User: How can a small helical binder cover a site where greasy loop residues lie among carboxylates that are costly to take out of water? The target is a tautomerase from Micrococcales, and the binder is a 68-residue minibinder with two helices.

Target sequence: MPLVTIELADTVDHDTRFAYAEAINAGLVEGLGMDAEDRFQVIHPLPADHIVADPHYLGGDRRDVVYVRILMVKMYDADTKRAMFDAVARNLEALGVRPDDVFIAITENTLDDWYPGARGER

Starting binder: SLEGSWETRFYLKELRTFLRNVRDLLEKVRREGGEGAIREAARRLRRLVSMMRNVEEQWEAAMARRLQ

Modelled complex:
């Protein structure tokens, strides 16, 4: 049940932003092996000057960063998370996002830290 | 009850996902055949098992806290 936040410039049109969100979900599925229907996303289109990134940090070349923040239960090892990063970056590159513009970070927590809604259980 | 909790439903959902992924892995080996496909499947299976153990650990910790 990863909760994904996608922050990008509002100059990216509606249909393209939704295509990015689909590509990111597919990358989570490919890398983590999660159910594709376990999709929880927030898409934040923002003025470009409200999205700040060091263009050269660690030798990169960042121009139009897409931030992907993932909050999830701690249950995957480092190799699995790396496979997910690679899948997300590859899927976004197929849509024209430069790999240097993809910035992904995970925050992990426990089941005690979640409330998935009282009526959302099946 | 603890067995009806959302954490238990989460655990069972992850178990079903794990079983589906294992089945898909075995079907891929059957289609491709050969020692290379088996070795790749073994590596992927190790990761799936490790993930499922972590899910169980999370679930057990949550259940233990609810009983306190």
């Amino acid at each position: 049940m990863p909760l994904v936040t996608i922050e990008l410039a509002d100059t990216v049109d509606h249909d393209t932003r939704f295509a990015y969100a689909e590509a990111i979900n597919a990358g989570l599925v490919e890398g983590l092996g999660m159910d594709a229907e376990d999709r929880f996303q927030v898409i934040h289109p923002l003025p470009a000057d409200h999205i700040v990134a060091d263009p050269h940090y660690l030798g990169g070349d960042r121009r139009d960063v897409v931030y992907v923040r993932i909050l999830m239960v701690k249950m995957y090892d480092a190799d699995t998370k790396r496979a997910m990063f690679d899948a997300v970056a590859r899927n976004l590159e197929a849509l024209g996002v430069r790999p240097d513009d993809v910035f992904i970070a995970i925050t992990e927590n426990t089941l005690d830290d979640w409330y998935p809604g009282a009526r959302g259980e099946r | 009850s603890l067995e009806g909790s959302w954490e238990t439903r989460f655990y069972l959902k992850e178990l079903r996902t794990f079983l589906r992924n294992v089945r898909d892995l075995l079907e891929k080996v059957r289609r491709e055949g050969g020692e290379g496909a088996i070795r790749e499947a073994a590596r992927r299976l190790r990761r799936l098992v490790s993930m499922m153990r972590n899910v169980e650990e999370q679930w057990e910790a949550a259940m233990a806290r609810r009983l306190q």

Advisor: At the start, the binder's first helix lays Trp6 and Phe10 against the target's Met1 and Leu111, while its second helix rests on the target's Met75. All structures and binding effects described here are computed predictions, not laboratory measurements.

User: What does R9L, in the first helix, do?

Advisor: It is predicted to be tolerated, with no real change. Binder Arg9 only grazes target Glu121, and leucine finds no lasting partner, so little seems lost or gained. The starting sequence remains the working design.

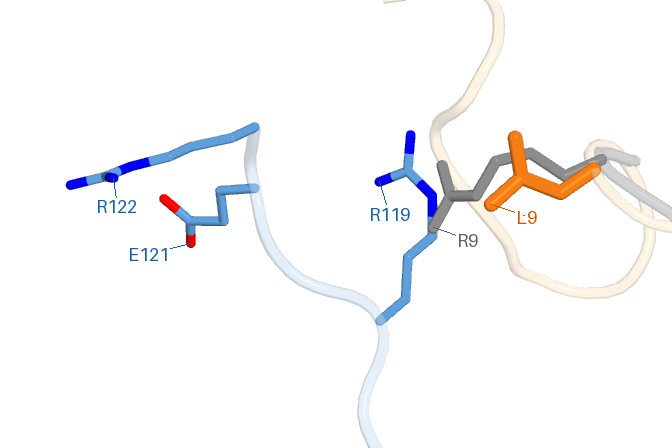
R9L is shown near target Arg119, Glu121 and Arg122, with the old side chain gray, the new one orange and target residues blue. The close-ups each come from a single predicted structure, whose polar contacts are dashed; the description keeps to bonds found in a majority of the models.

User: And M51L, in the second helix?

Advisor: Predicted affinity increases, and Leu51 enters the working design. Both side chains lie against target Met75 and Tyr76, but leucine is less flexible and may settle there at a lower cost. Elsewhere, binder Arg9 gains a hydrogen bond to the backbone of target Ala118, while binder Glu7 leaves target Leu111.

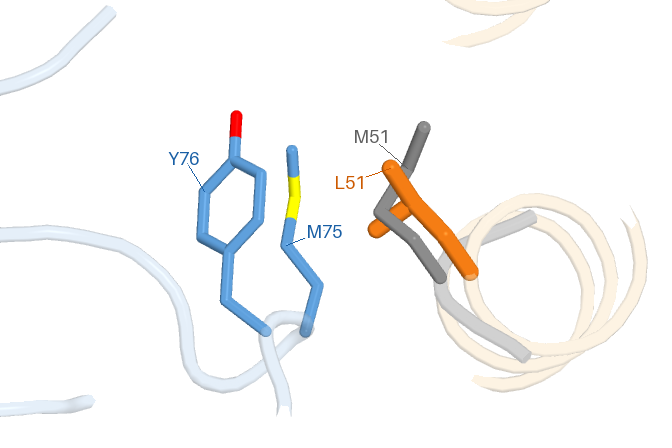
M51L is shown beside target Met75 and Tyr76.

User: What about G4D with E14L?

Advisor: The pair is predicted to be severely damaging and is dropped. Binder Gly4 sits in a loop without a stable contact, and Glu14, in the first helix, lies near the like-charged target Asp38. The variant cannot be placed reliably on the target, so contacts cannot say which mutation is responsible.

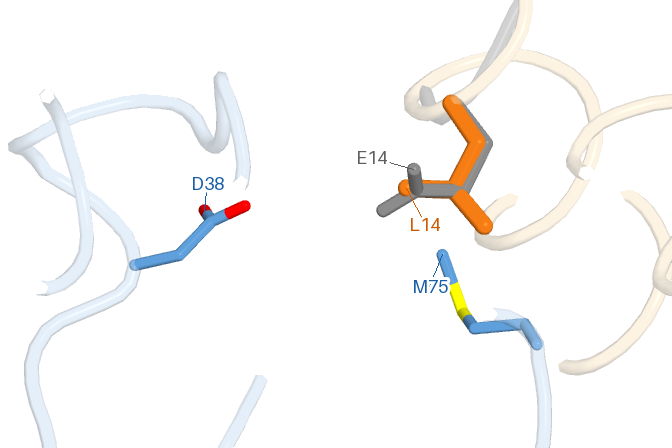
E14L is shown with target Asp38 and Met75.

User: How do Q58W and R65Y fare in the second helix?

Advisor: They make a poorer predicted binder, so neither is kept. Binder Gln58 fits against target Val73, Thr110 and Leu111 and hydrogen-bonds to the Lys74 backbone, while binder Arg65 forms a salt bridge with target Asp112. Aromatic rings may be poor substitutes for those polar groups, though the variant's placement is too uncertain to tell.

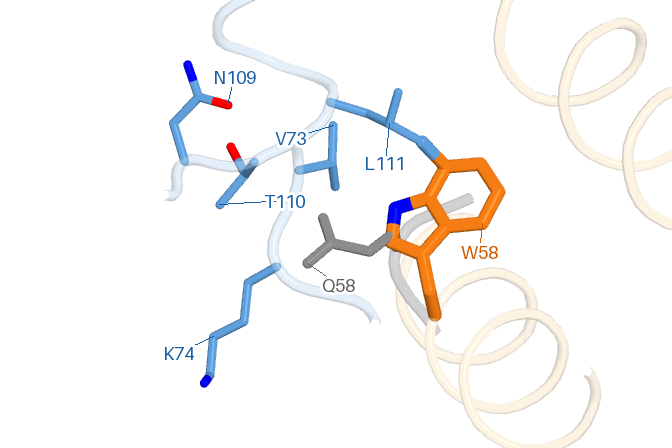
Q58W is shown among target Val73, Lys74, Thr110 and Leu111.

User: What happens with R47K, on the same helix?

Advisor: Predicted affinity is essentially unchanged, and the working design keeps Arg47. The arginine pairs with target Asp79, and lysine reaches both Asp77 and Asp79. An additional salt bridge need not bring a net gain.

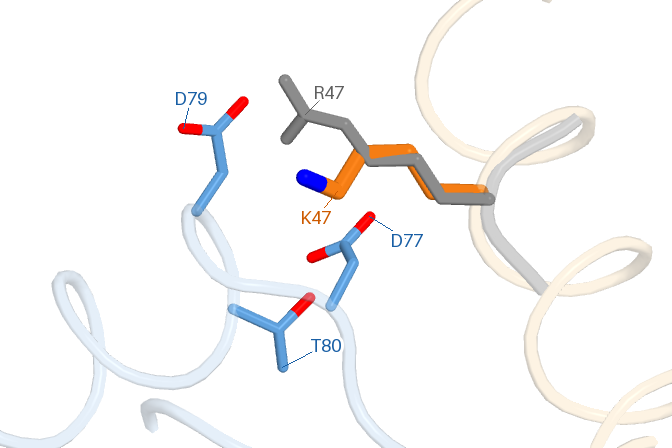
R47K is shown near target Asp77, Asp79 and Thr80.

User: Suppose a round combines K13R, E14L and R47E?

Advisor: This variant is more likely to bind, by the model, and all three mutations carry forward. Binder Arg13 keeps lysine's salt bridges to target Asp35 and Asp38 and adds Glu37. Leu14 removes a negative charge beside target Asp38 and nestles against Val73 and Met75. Binder Glu47 looks less suitable, giving up the bridge to target Asp79 and sitting against the like-charged Asp77.

The binder also shifts, bringing its Phe10 onto target Trp114 and its Arg16 to target Asp35. The first-helix gains may outweigh a cost at position 47, but no mutation is isolated. Leu14 can evidently be accommodated, which casts suspicion on G4D in the earlier pairing.

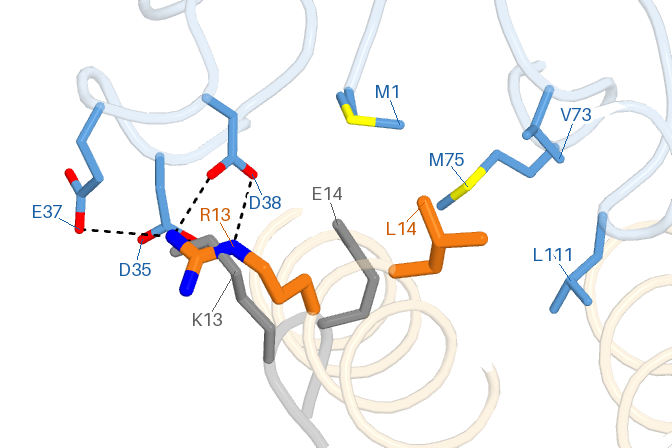
K13R and E14L are shown with target Asp35, Glu37, Asp38, Val73 and Met75.

User: What do L48M and A61R do to the second helix?

Advisor: Together they are predicted to stabilize the complex, and both are kept. Binder Ala61 has no regular partner, whereas arginine is long enough to form a salt bridge with target Asp112. Binder Met48 retains leucine's contact with target Asp77 but loses Tyr76. The new charge pair is a plausible cause, though binder Phe10 also gains contact with target Val73.

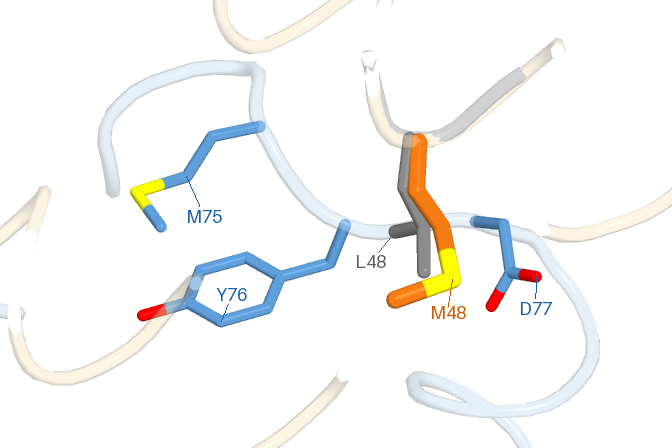
L48M is shown beside target Met75, Tyr76 and Asp77.

User: And L14E with Q58E?

Advisor: Predicted affinity decreases sharply, so the working design stands. Binder position 14 trades its nonpolar contact with target Val73 and Met75 for a carboxylate near Asp38. Binder Glu58 still touches target Thr110 and bonds to the Leu111 backbone, but now carries a charge against Val73 and Leu111. The binder shifts, and its Arg13 loses target Asp35. Repulsion and the cost of burying charge could both contribute.

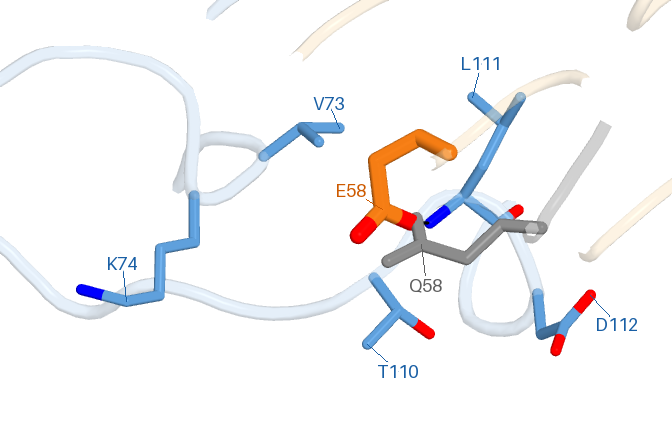
Q58E is shown among target Val73, Thr110, Leu111 and Asp112.

User: What about R16M and R44M, one in each helix?

Advisor: They are predicted to destabilize the complex greatly and are discarded. Binder Arg16 pairs with target Asp35, and binder Arg44 bridges target Asp77 and Asp79 while hydrogen-bonding to Thr80. Met16 holds no contact, and Met44 merely brushes the aspartates. Binder Arg20 loses its salt bridge too. Methionine offers length without charge, which apparently does not serve these acidic patches.

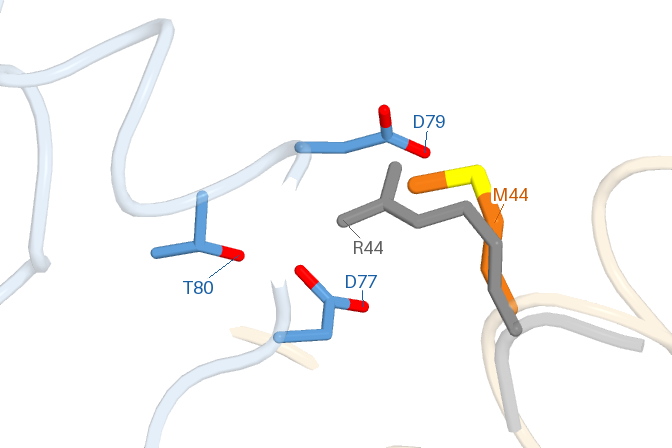
R44M is shown near target Asp77, Asp79 and Thr80.

User: How does D24R, farther along the first helix, turn out?

Advisor: It is predicted to be advantageous and joins the working design. Binder Asp24 makes no consistent contact, but arginine reaches the backbone of target Glu30 with a hydrogen bond, and binder Arg20 settles against target Gly33. This mutation stands alone, so the gain is its own, probably through longer reach and a charge better matched to an acidic surface.

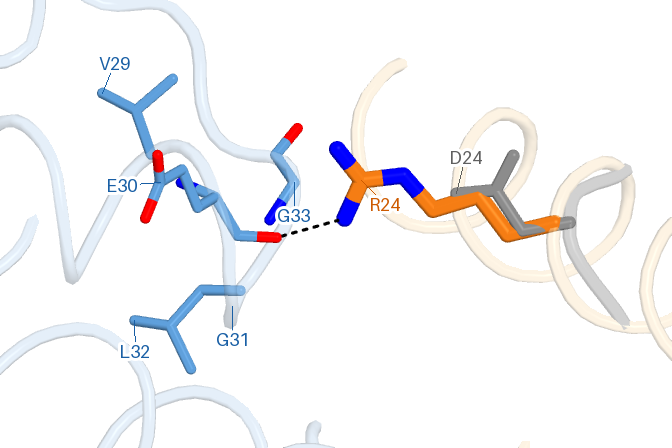
D24R is shown beside the target stretch from Val29 to Gly33.

User: What comes of S1K, W59I and R66W?

Advisor: The result is a far poorer predicted binder and is set aside. In the binder, terminal Ser1 skims target Glu121, while on the second helix Trp59 skims target Leu111 and Arg66 lies near the like-charged target Arg122. None of the replacements holds a contact. Such marginal losses do not explain so large a drop.

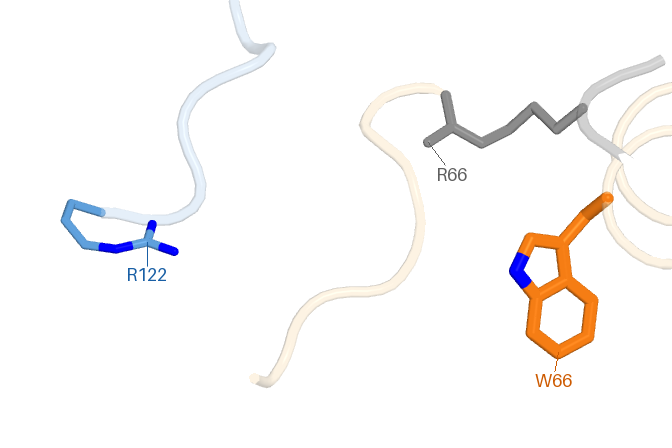
R66W is shown with target Arg122.

User: And G4Y, W6F and R44Y together?

Advisor: By the model, this variant is much less likely to bind, and it is not kept. Binder Tyr4, like glycine, finds no partner. Binder Trp6 lies on target Pro116 and Ala118, whereas phenylalanine meets Met1, Trp114 and Pro116. Binder Tyr44 hydrogen-bonds to target Asp79 but lacks arginine's salt bridges and its bond to Thr80. Lost charge at position 44 is again a suspect, though the other mutations may matter.

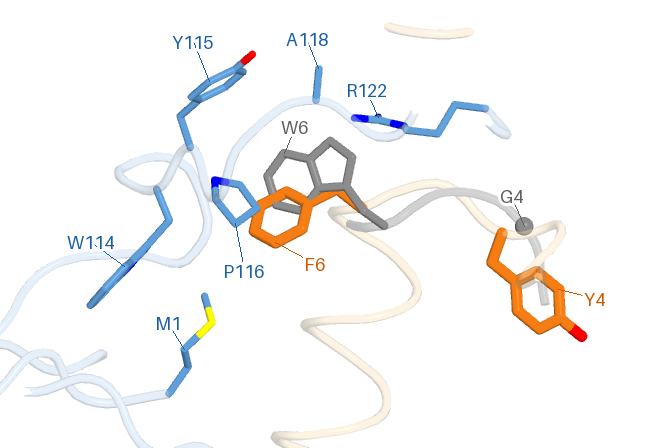
W6F and G4Y are shown with target Met1, Trp114, Pro116 and Ala118.

User: What do R13K and T17M do in the first helix?

Advisor: Predicted affinity decreases, and both are left behind. Binder Arg13 engages target Asp35, Glu37 and Asp38, but lysine keeps only Asp38, perhaps because its compact charged tip spans fewer carboxylates. Binder Thr17 touches target Gly33, Met75 and Tyr76, while methionine exchanges the latter two for Met34. Either change could account for the decline.

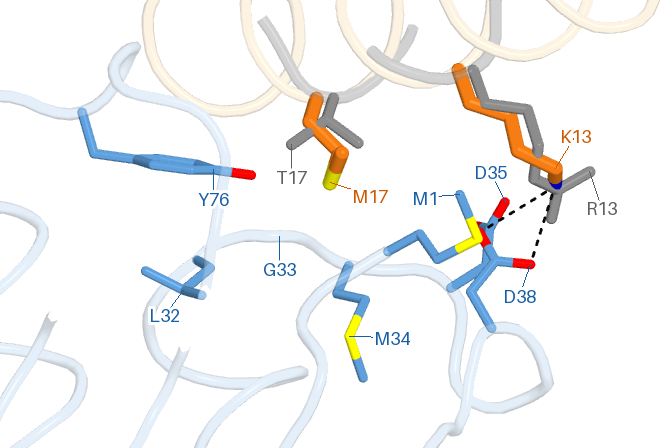
T17M and R13K are shown with target Gly33, Met34, Asp35, Asp38 and Tyr76.

User: How about L15K with W59Y?

Advisor: This is a better predicted binder, and it becomes the working design. Binder Tyr59 rests against target Leu111, which tryptophan hardly reaches, and binder Trp6 gains target Tyr115. Position 15, in the binder's first helix, has no stable target contact with either side chain. The smaller ring may fit better, but an indirect effect of Lys15 cannot be excluded.

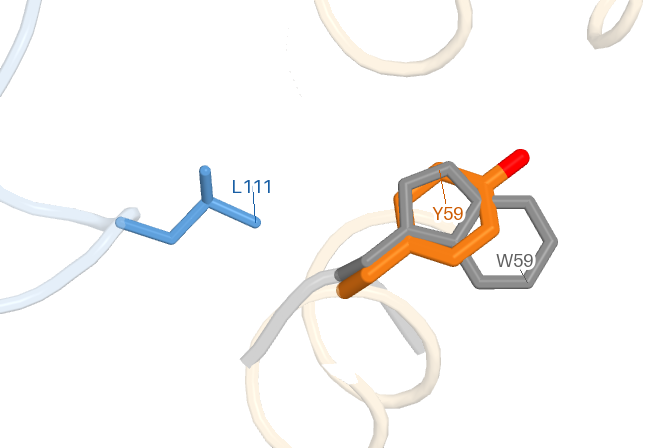
W59Y is shown beside target Leu111.

User: What follows from L14I and R44H?

Advisor: The pair is predicted to be damaging and is not adopted. Binder Ile14 touches target Val73 and Met75, as leucine does. Binder His44 hydrogen-bonds to target Asp77 and Thr80, but the salt bridges disappear, as expected of a shorter, mostly neutral side chain. That may explain the loss, although binder Trp6, Met48 and Tyr59 also shed contacts.

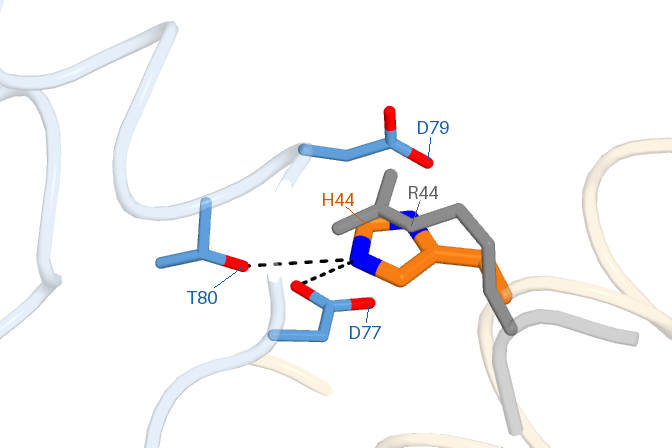
R44H is shown near target Asp77, Asp79 and Thr80.

User: And W6M by itself?

Advisor: It is predicted to be tolerated without a clear benefit, so Trp6 stays. Methionine covers the same target residues, Tyr115, Pro116 and Ala118, and adds Arg119, while binder Tyr59 slips off target Leu111. A flexible nonpolar chain seems to serve this loop about as well as a ring.

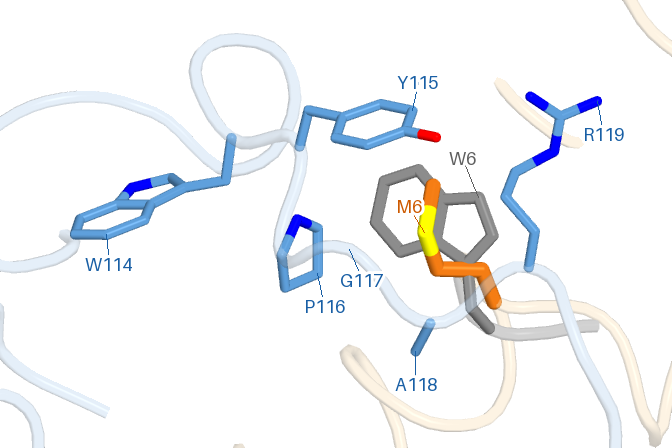
W6M is shown with target Tyr115, Pro116, Ala118 and Arg119.

User: What about R13M, R20G and Y59I?

Advisor: Predicted affinity decreases steeply, leaving the working design as it is. Binder Met13 touches target Met1 instead of pairing with Asp35 and Asp38. Binder Gly20 loses arginine's bridge to target Asp35 and its bond to the Gly33 backbone, and glycine may also loosen the helix. Binder Arg24 lets go of target Glu30, while binder Ile59 still meets target Leu111. The dismantled polar network is the likeliest cause.

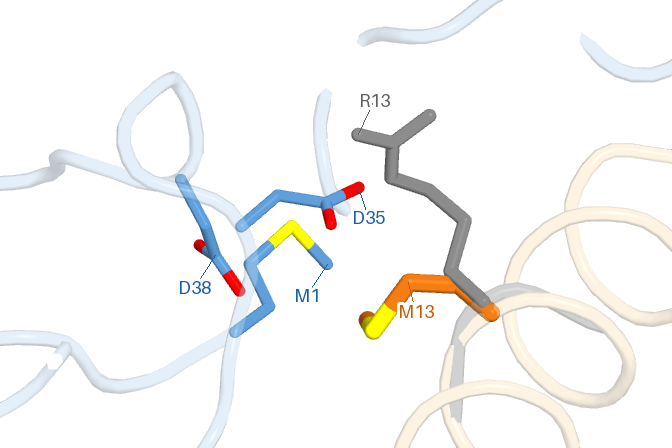
R13M is shown with target Met1, Asp35 and Asp38.

User: How does a round of F10P, R43K and V55R fare?

Advisor: It is predicted to be highly damaging, and none of it is retained. Beforehand, binder Phe10 lies against target Met1, Leu111 and Trp114, binder Arg43 pairs with target Asp79, and binder Val55 sits lightly by target Val73 and Met75. The variant has no dependable placement. Proline could disrupt the first helix, and Arg55 could crowd a nonpolar patch, but both are conjectures.

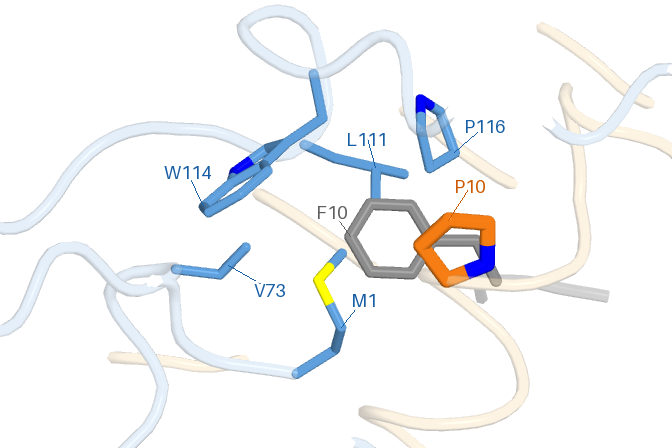
F10P is shown laid onto the earlier design's pose, with target Met1, Val73, Leu111, Trp114 and Pro116.

User: Which design comes out best overall?

Advisor: The one carrying K13R, E14L, L15K, D24R, R47E, L48M, M51L, W59Y and A61R. It is a far better predicted binder than the start, with a confidently modelled interface.

Final binder: SLEGSWETRFYLRLKRTFLRNVRRLLEKVRREGGEGAIREAARRLREMVSLMRNVEEQYERAMARRLQ

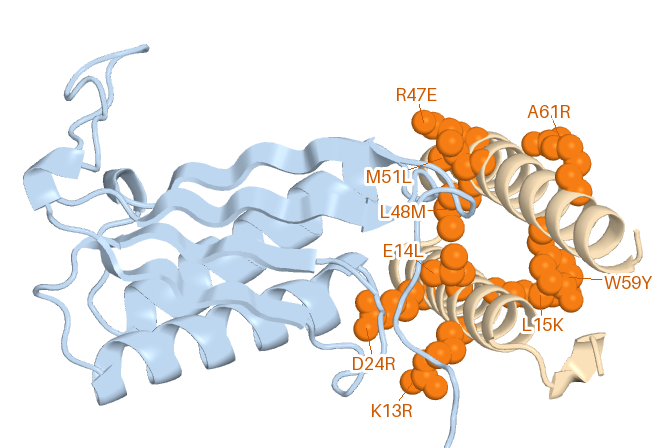
The whole final complex is shown with the target pale blue, the binder pale orange and side chains that differ from the start as orange spheres.

User: So what does this target want from a binder?

Advisor: The predictions favor a nonpolar center flanked by long, positive side chains. On the binder's first helix, Arg13, Arg16 and Arg20 meet the target's acidic loop around Asp35 and Asp38, and Arg24 reaches the target's Glu30 backbone. On the second, Arg43 and Arg44 face the target's Asp77 and Asp79 patch, and Arg65 pairs with target Asp112. Binder Arg61's bridge does not persist in the final model.

In the center, the binder's Phe10, Leu14, Leu51 and Tyr59 cover the target's Met1, Val73, Met75 and Leu111, with neutral Gln58 supplying a hydrogen bond to the target backbone. Binder position 6 accepts tryptophan or methionine.

The predictions disfavor replacing the binder's arginines at 13, 16, 20 and 44, placing acids at 14 and 58, putting aromatics at 58 and 65, or introducing proline at 10. Those warnings all come from combined mutations, so each individual position is less certain than the overall pattern.